Editing a minibinder against the PCI domain of COP9 signalosome subunit 1

How does a small protein cover a long, largely helical surface where greasy side chains lie among charged and polar ones? Burying hydrocarbon pays, but stripping water from a polar group costs energy unless it finds a new partner. This is the problem posed by our target, the PCI domain of COP9 signalosome complex subunit 1 from Schizosaccharomyces pombe.

The target sequence: DYEEALAHFLKVETDTSDGIITKTDISVYISLCALACWDHKRLIQELERNEEFNALSDLDPSLRRCLQAKCNRKYSLLLDTLQQNAQDYSLDMYLAPQLTNLFSLIRERSLLDYLIPYSALPFSKIAVDFHIDENFIEKNLLEIIEAKKLNGKVDSLQKRVYIEPSSE

Our starting binder, 63 residues with two helices: QDFEEDFKKFFNEKLQEFFEQFRELLGKGDIDALEKFLDKLLELFKEFFKKFEEAFEEAKKKQ

Computed backbone of the complex, before any changes:
Amino acid sequence: DYEEALAHFLKVETDTSDGIITKTDISVYISLCALACWDHKRLIQELERNEEFNALSDLDPSLRRCLQAKCNRKYSLLLDTLQQNAQDYSLDMYLAPQLTNLFSLIRERSLLDYLIPYSALPFSKIAVDFHIDENFIEKNLLEIIEAKKLNGKVDSLQKRVYIEPSSE
Amino acid sequence: QDFEEDFKKFFNEKLQEFFEQFRELLGKGDIDALEKFLDKLLELFKEFFKKFEEAFEEAKKKQ
């Protein structure tokens, strides 16, 4: 019956003249925040087990595809889809001023998750997998290392990042 | 029915205040604060849907 009640709630139309926040707005906000905040393990857990999150996030098919892409480690698909829909998100006056910052956070989270299995790799591989310019990748990696979110070093001459599980 | 509209109207007013706070937090870039806020929001939705289910089932019994 919980599933029936939840399905019934999702079918009930909100009156736009009475409702300031729509179900679609909720879907967009929680999906973008989840993409920015949840690491890969947490994202999989919530998509598998959180009925409320799944029901709410399904209301925006584009961001649902983004959640699935990130879960499947398809980072270029994730970031390209976000960019393709950026104009729609820009129409929300509360979201628009923060959209660039949110996309940057989503990219950073994705990079951290992507790098976990590597001890070293060239910028060119990251650039291909993310559809992002090598110079921008280098800049992002330096920012992440300076912020101590990644234990690593950048070699600008060789255009490689080295990731260390511990310092010595 | 009428329970649905009353419940939704009352709760939507509470959610509006909550989401205004949420929109303000979006701009800070503090991942920890944003994650904790998302956790709290999902807990509130879980509690909301459980109460909605209870009211929904009670209304069905009276039909």

Every structure and outcome here is computed rather than measured. Each variant is made from the running best and compared with it.

1. We begin with F56Y in binder helix 2, where phenylalanine rests against target E4, A5 and H8. The variant is predicted to be on par with the running best. Tyrosine keeps those contacts and adds a hydrogen bond to target E4, which may only repay the cost of taking these groups out of water. We keep F56.

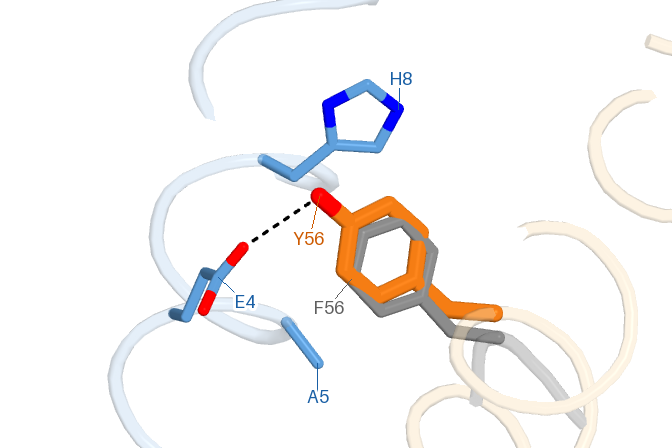
F56Y beside target E4, A5 and H8, with the old side chain gray, the new one orange and target residues blue. The close-ups each come from a single predicted structure, whose polar contacts are dashed; the text follows the consensus of the predictions, so the two can differ.

2. F49N changes a helix 2 ring that lies among target Y2, L6, F9, E52 and L56. The modelled interaction loses strength against the running best. Asparagine only grazes target Y2, L6, F9 and E52, and is probably too short and polar for this mostly hydrophobic patch. We set it aside.

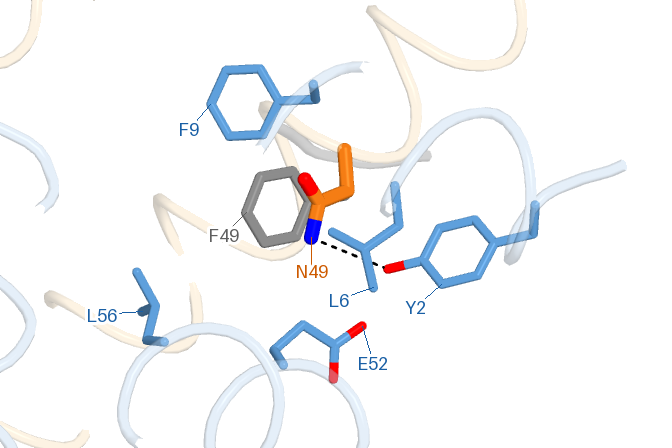
F49N among target Y2, L6, F9, E52 and L56.

3. Now we evaluate F49M, replacing the same ring in the same patch. The result is a tighter predicted binder than the running best. Methionine keeps target Y2, L6 and F9, picks up A5, and lets go of E52 and L56. A flexible hydrophobic chain may settle here more easily than a rigid ring, while supplying the nonpolar surface that asparagine lacks. We carry F49M forward.

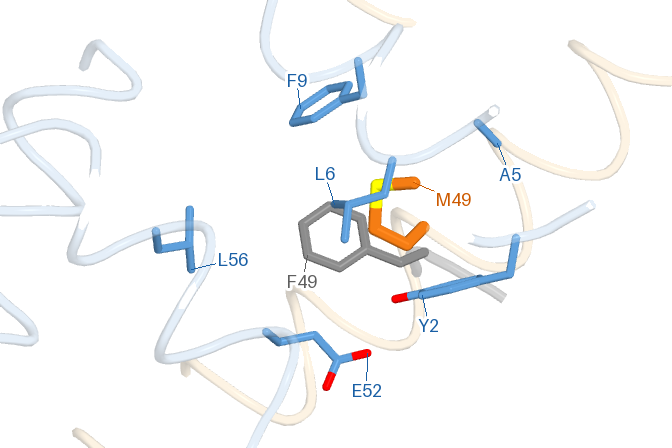
F49M among target Y2, A5, L6 and F9.

4. Binder L34, in helix 2, only brushes target C33, A36, C37, L102 and L105. L34F yields a binder computed to be equivalent to the running best. The ring sits more firmly against target C33, L102 and L105, but binder L26 loses target Q98, so gains and losses may cancel. L34 stays.

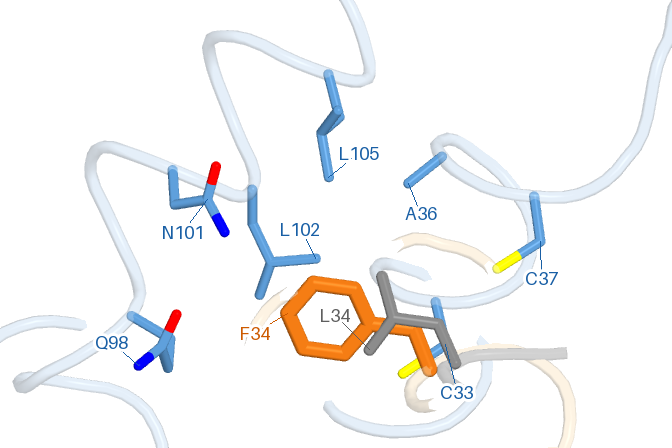
L34F near target C33, L102 and L105.

5. E53A replaces a helix 2 glutamate that touches target Y2 and A5 and hydrogen-bonds to the Y2 backbone. The edit is expected to make the binder less potent. Alanine still touches target Y2, but the hydrogen bond and the A5 contact are gone, which plausibly explains the loss. We retain E53.

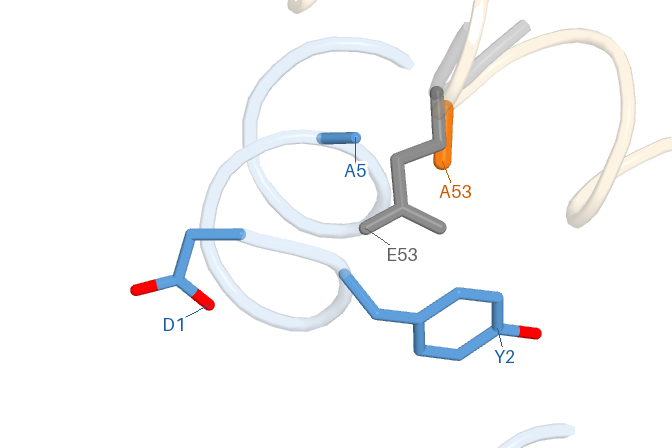
E53A beside target D1, Y2 and A5.

6. Next comes F19R/F52Y/K62N. In helix 1, F19 lies against target I21, Y29 and Y94; in helix 2, F52 meets target A5, H8 and F9, while K62 has no lasting target partner. The prediction puts this variant level with the running best. Arginine keeps the ring's partners and hydrogen-bonds to the target G19 backbone, tyrosine hydrogen-bonds to target H8, and asparagine stays unengaged. The tie could hide opposing effects, and we adopt none of the edits.

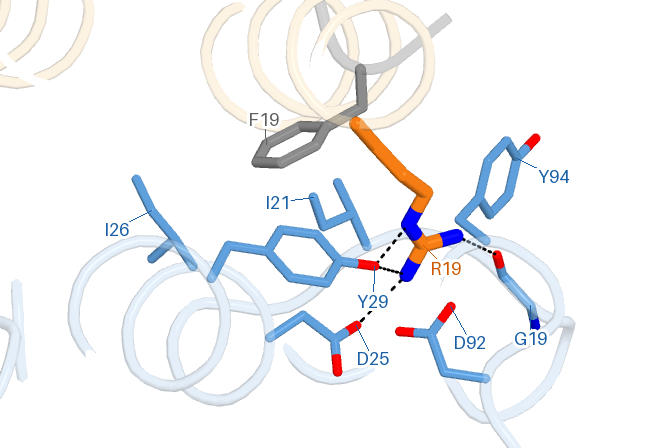
F19R near target G19, I21, Y29 and Y94.

7. L38F/F52Y/E57D lies wholly in helix 2. Binder L38 nestles among target I30, C33, A34 and W38, and binder F52 meets target A5, H8 and F9. Binder E57 hydrogen-bonds to the target D1 backbone, near the like charge of target E4. The computed interaction loses strength. The new phenylalanine also reaches target F53, tyrosine bonds to target H8, and aspartate keeps the backbone bond. Helix 1 loses hydrogen bonds to target H8 and E13, perhaps because the binder shifts, but we cannot blame a particular edit. All are dropped.

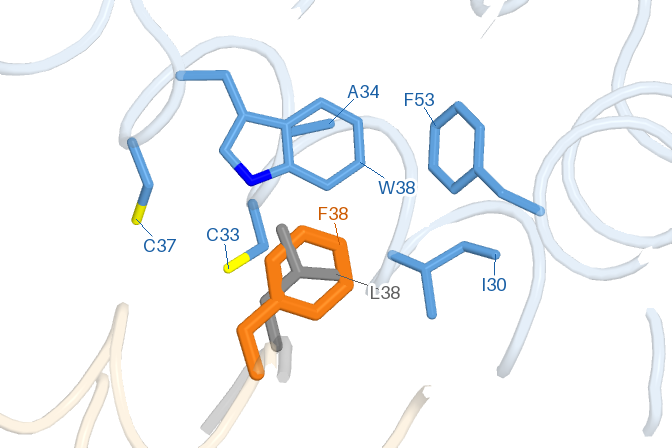
L38F among target I30, C33, A34, W38 and F53.

8. Consider L26H, at a helix 1 leucine that leans on target Q98. The result is predicted to bind far more loosely than the running best. Histidine hardly reaches Q98, and binder F22 loses target Y94. A polar ring may fit poorly here, although these contacts do not explain so large a loss. L26 stays.

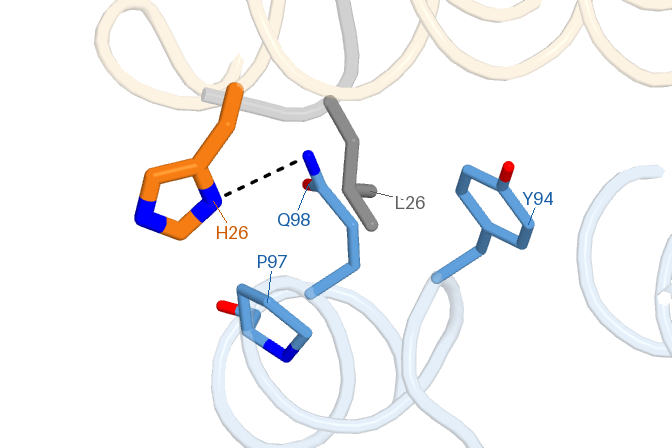
L26H near target Y94, P97 and Q98.

9. F19V shrinks the helix 1 residue spanning target I21, Y29 and Y94. It yields a looser binder in the model. Valine holds target I21 and Y29, but both it and binder F22 lose target Y94, suggesting that this position needs reach. We discard the edit.

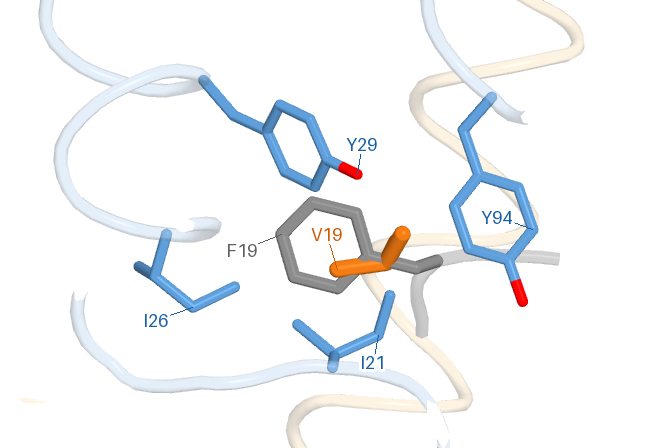
F19V beside target I21, Y29 and Y94.

10. L15A/R23K/F37W involves both helices. In helix 1, L15 touches target I26, while R23 rests on target Y94 and hydrogen-bonds to the target M93 backbone. In helix 2, F37 makes no stable target contact. Together, the edits are predicted to make the binder more potent. Alanine and lysine keep target I26 and Y94 respectively, though the M93 bond goes, and tryptophan now reaches target C33. Binder L26 also gains contacts with target N101 and L102. Closer packing may be responsible, but no edit is tested alone. We carry all three forward.

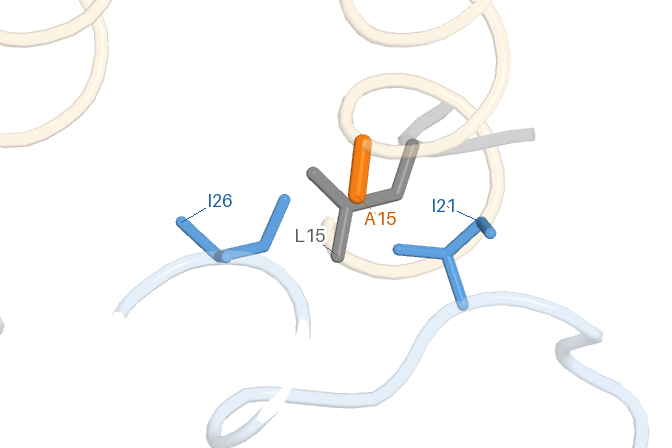
L15A beside target I21 and I26.

11. In K23L/L26Y/I31R, the helix 1 lysine starts against target Y94, the nearby leucine against target Q98 and L102, and the helix 2 isoleucine against target C37 and L105. We get a far poorer predicted binder. The new leucine and tyrosine keep their predecessors' packing partners, but a backbone hydrogen bond from position 26 to target N101 disappears. Arginine loses target L105 and approaches target R109. Charge repulsion and another ring at position 26 are both suspects, and we keep none of these edits.

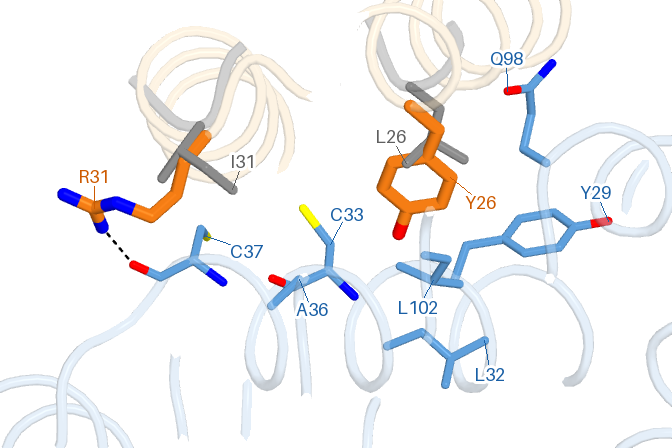
L26Y and I31R near target C33, C37, Q98 and L102.

12. F45W enlarges a helix 2 ring seated among target L6, F9, E52 and L56. The modelled interaction weakens against the running best. Tryptophan keeps target E52 and L56 but exchanges L6 and F9 for target K23. It may be too bulky for the hydrophobic seat, so F45 stays.

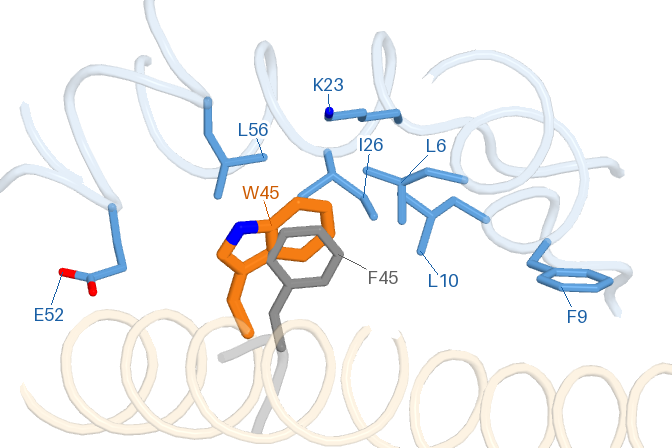
F45W among target L6, F9, K23, E52 and L56.

13. We turn to Q16Y, where the helix 1 glutamine only skims target I20 and I21. This is a looser predicted binder than the running best. Tyrosine merely brushes target Y94, and neighbouring contacts reshuffle without offering a clear explanation. We keep Q16.

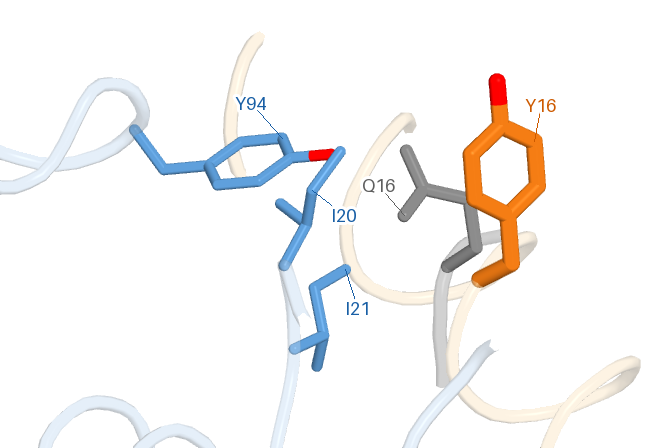
Q16Y near target I20, I21 and Y94.

14. F19R returns alone, replacing the helix 1 ring against target I21, Y29 and Y94. It yields a binder computed to be tighter. Arginine preserves those contacts and forms a salt bridge with target D25, apparently combining the reach that valine lacks with a complementary charge. That bridge is absent in variant 6, where both the background and the accompanying edits differ. We carry F19R forward.

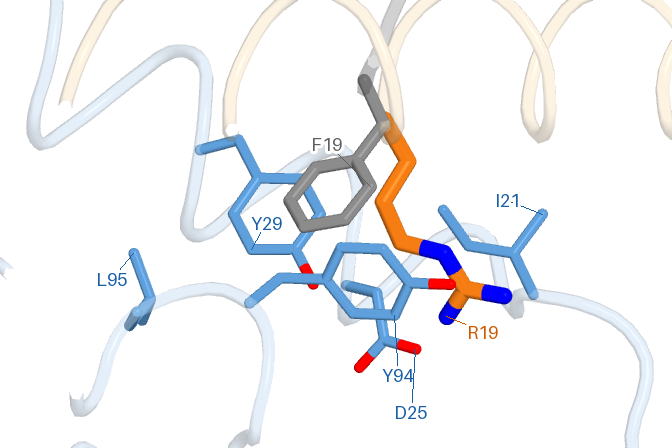
F19R among target I21, D25, Y29 and Y94.

15. L34M/K46R/E57M takes us to helix 2. The leucine touches target C33, the lysine touches target E52, and the glutamate bonds to the target D1 backbone near target E4. The edits are expected to leave the binder equally potent. M34 keeps target C33, R46 gains a salt bridge with target E52, and M57 rests on target D1 without the hydrogen bond. These exchanges may balance, and the running best is unchanged.

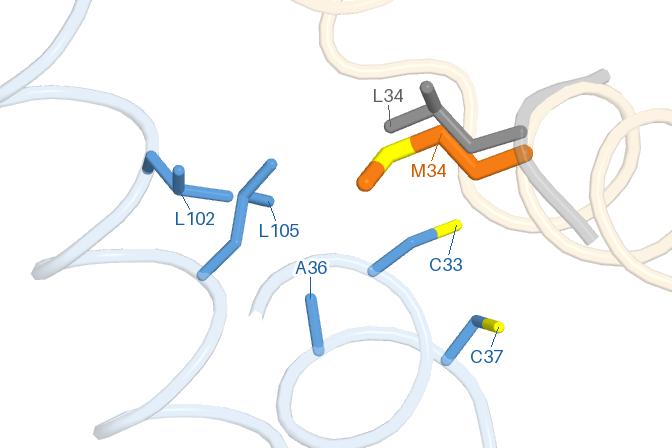
L34M near target C33, C37, L102 and L105.

16. F56V removes the helix 2 ring lying across target E4, A5 and H8. The prediction is a far poorer binder. Valine makes only glancing contact with target H8, and the distant bridge from binder R19 to target D25 is lost. A broad ring here may help seat the whole binder. F56 stays.

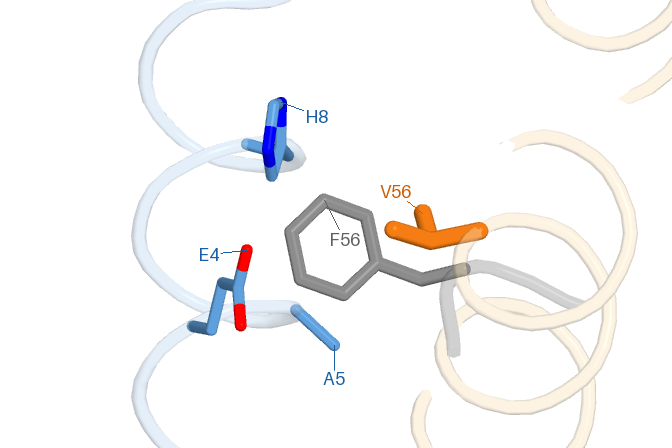
F56V beside target E4, A5 and H8.

17. F52Y, now alone, adds a hydroxyl to the helix 2 ring touching target A5, H8 and F9. The interaction keeps its predicted strength. Tyrosine retains target A5 and F9 and trades packing against H8 for a hydrogen bond, seemingly an even exchange. We keep F52.

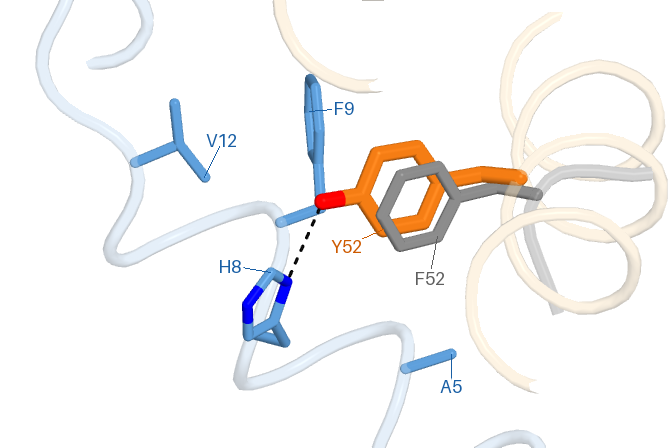
F52Y near target A5, H8, F9 and V12.

18. We revisit F56Y in the present background, where the phenylalanine still covers target E4, A5 and H8. The variant is modelled to bind as tightly as the running best. Again the packing survives and a hydrogen bond to target E4 appears, suggesting that the ring itself is what counts. F56 remains.

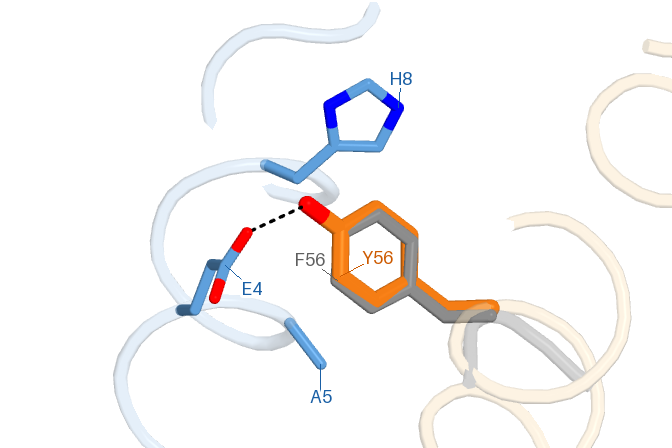
F56Y beside target E4, A5 and H8.

The overall best is variant 14, carrying L15A/F19R/R23K/F37W/F49M. It is predicted to bind far better than the starting design, and its interface is modelled with confidence.

Its sequence: QDFEEDFKKFFNEKAQEFREQFKELLGKGDIDALEKWLDKLLELFKEFMKKFEEAFEEAKKKQ

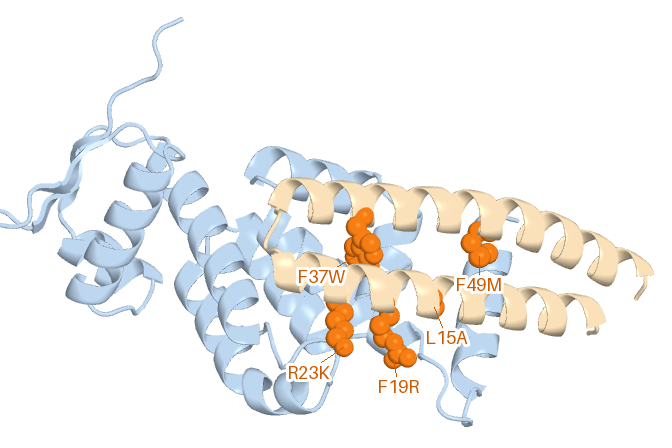
The final complex, with the target pale blue, the binder pale orange and side chains that differ from the start as orange spheres.

So what does this target want? Along binder helix 2, the predictions favor hydrophobic side chains of fitting shape: phenylalanine at 45, flexible methionine at 49 against target Y2, A5, L6 and F9, and phenylalanine or tyrosine at 52 and 56. On helix 1 they favor leucine at 26 and, in the final background, arginine at 19, long enough to reach target Y94 and able to pair with target D25. They also favor keeping binder E53, with its bond to the target backbone, and taking binder A15, K23 and W37 as a set. Binder I31 and L38 cover the hydrophobic middle of the site, though neither is tested alone.

The predictions disfavor short replacements at binder positions 19, 49, 53 and 56, tyrosine at 16, histidine at 26 and tryptophan at 45, and possibly positive charge at 31, near target R109. An added hydrogen bond or salt bridge does not guarantee a predicted gain, so preserve the packing first, and then look for polar partners within reach.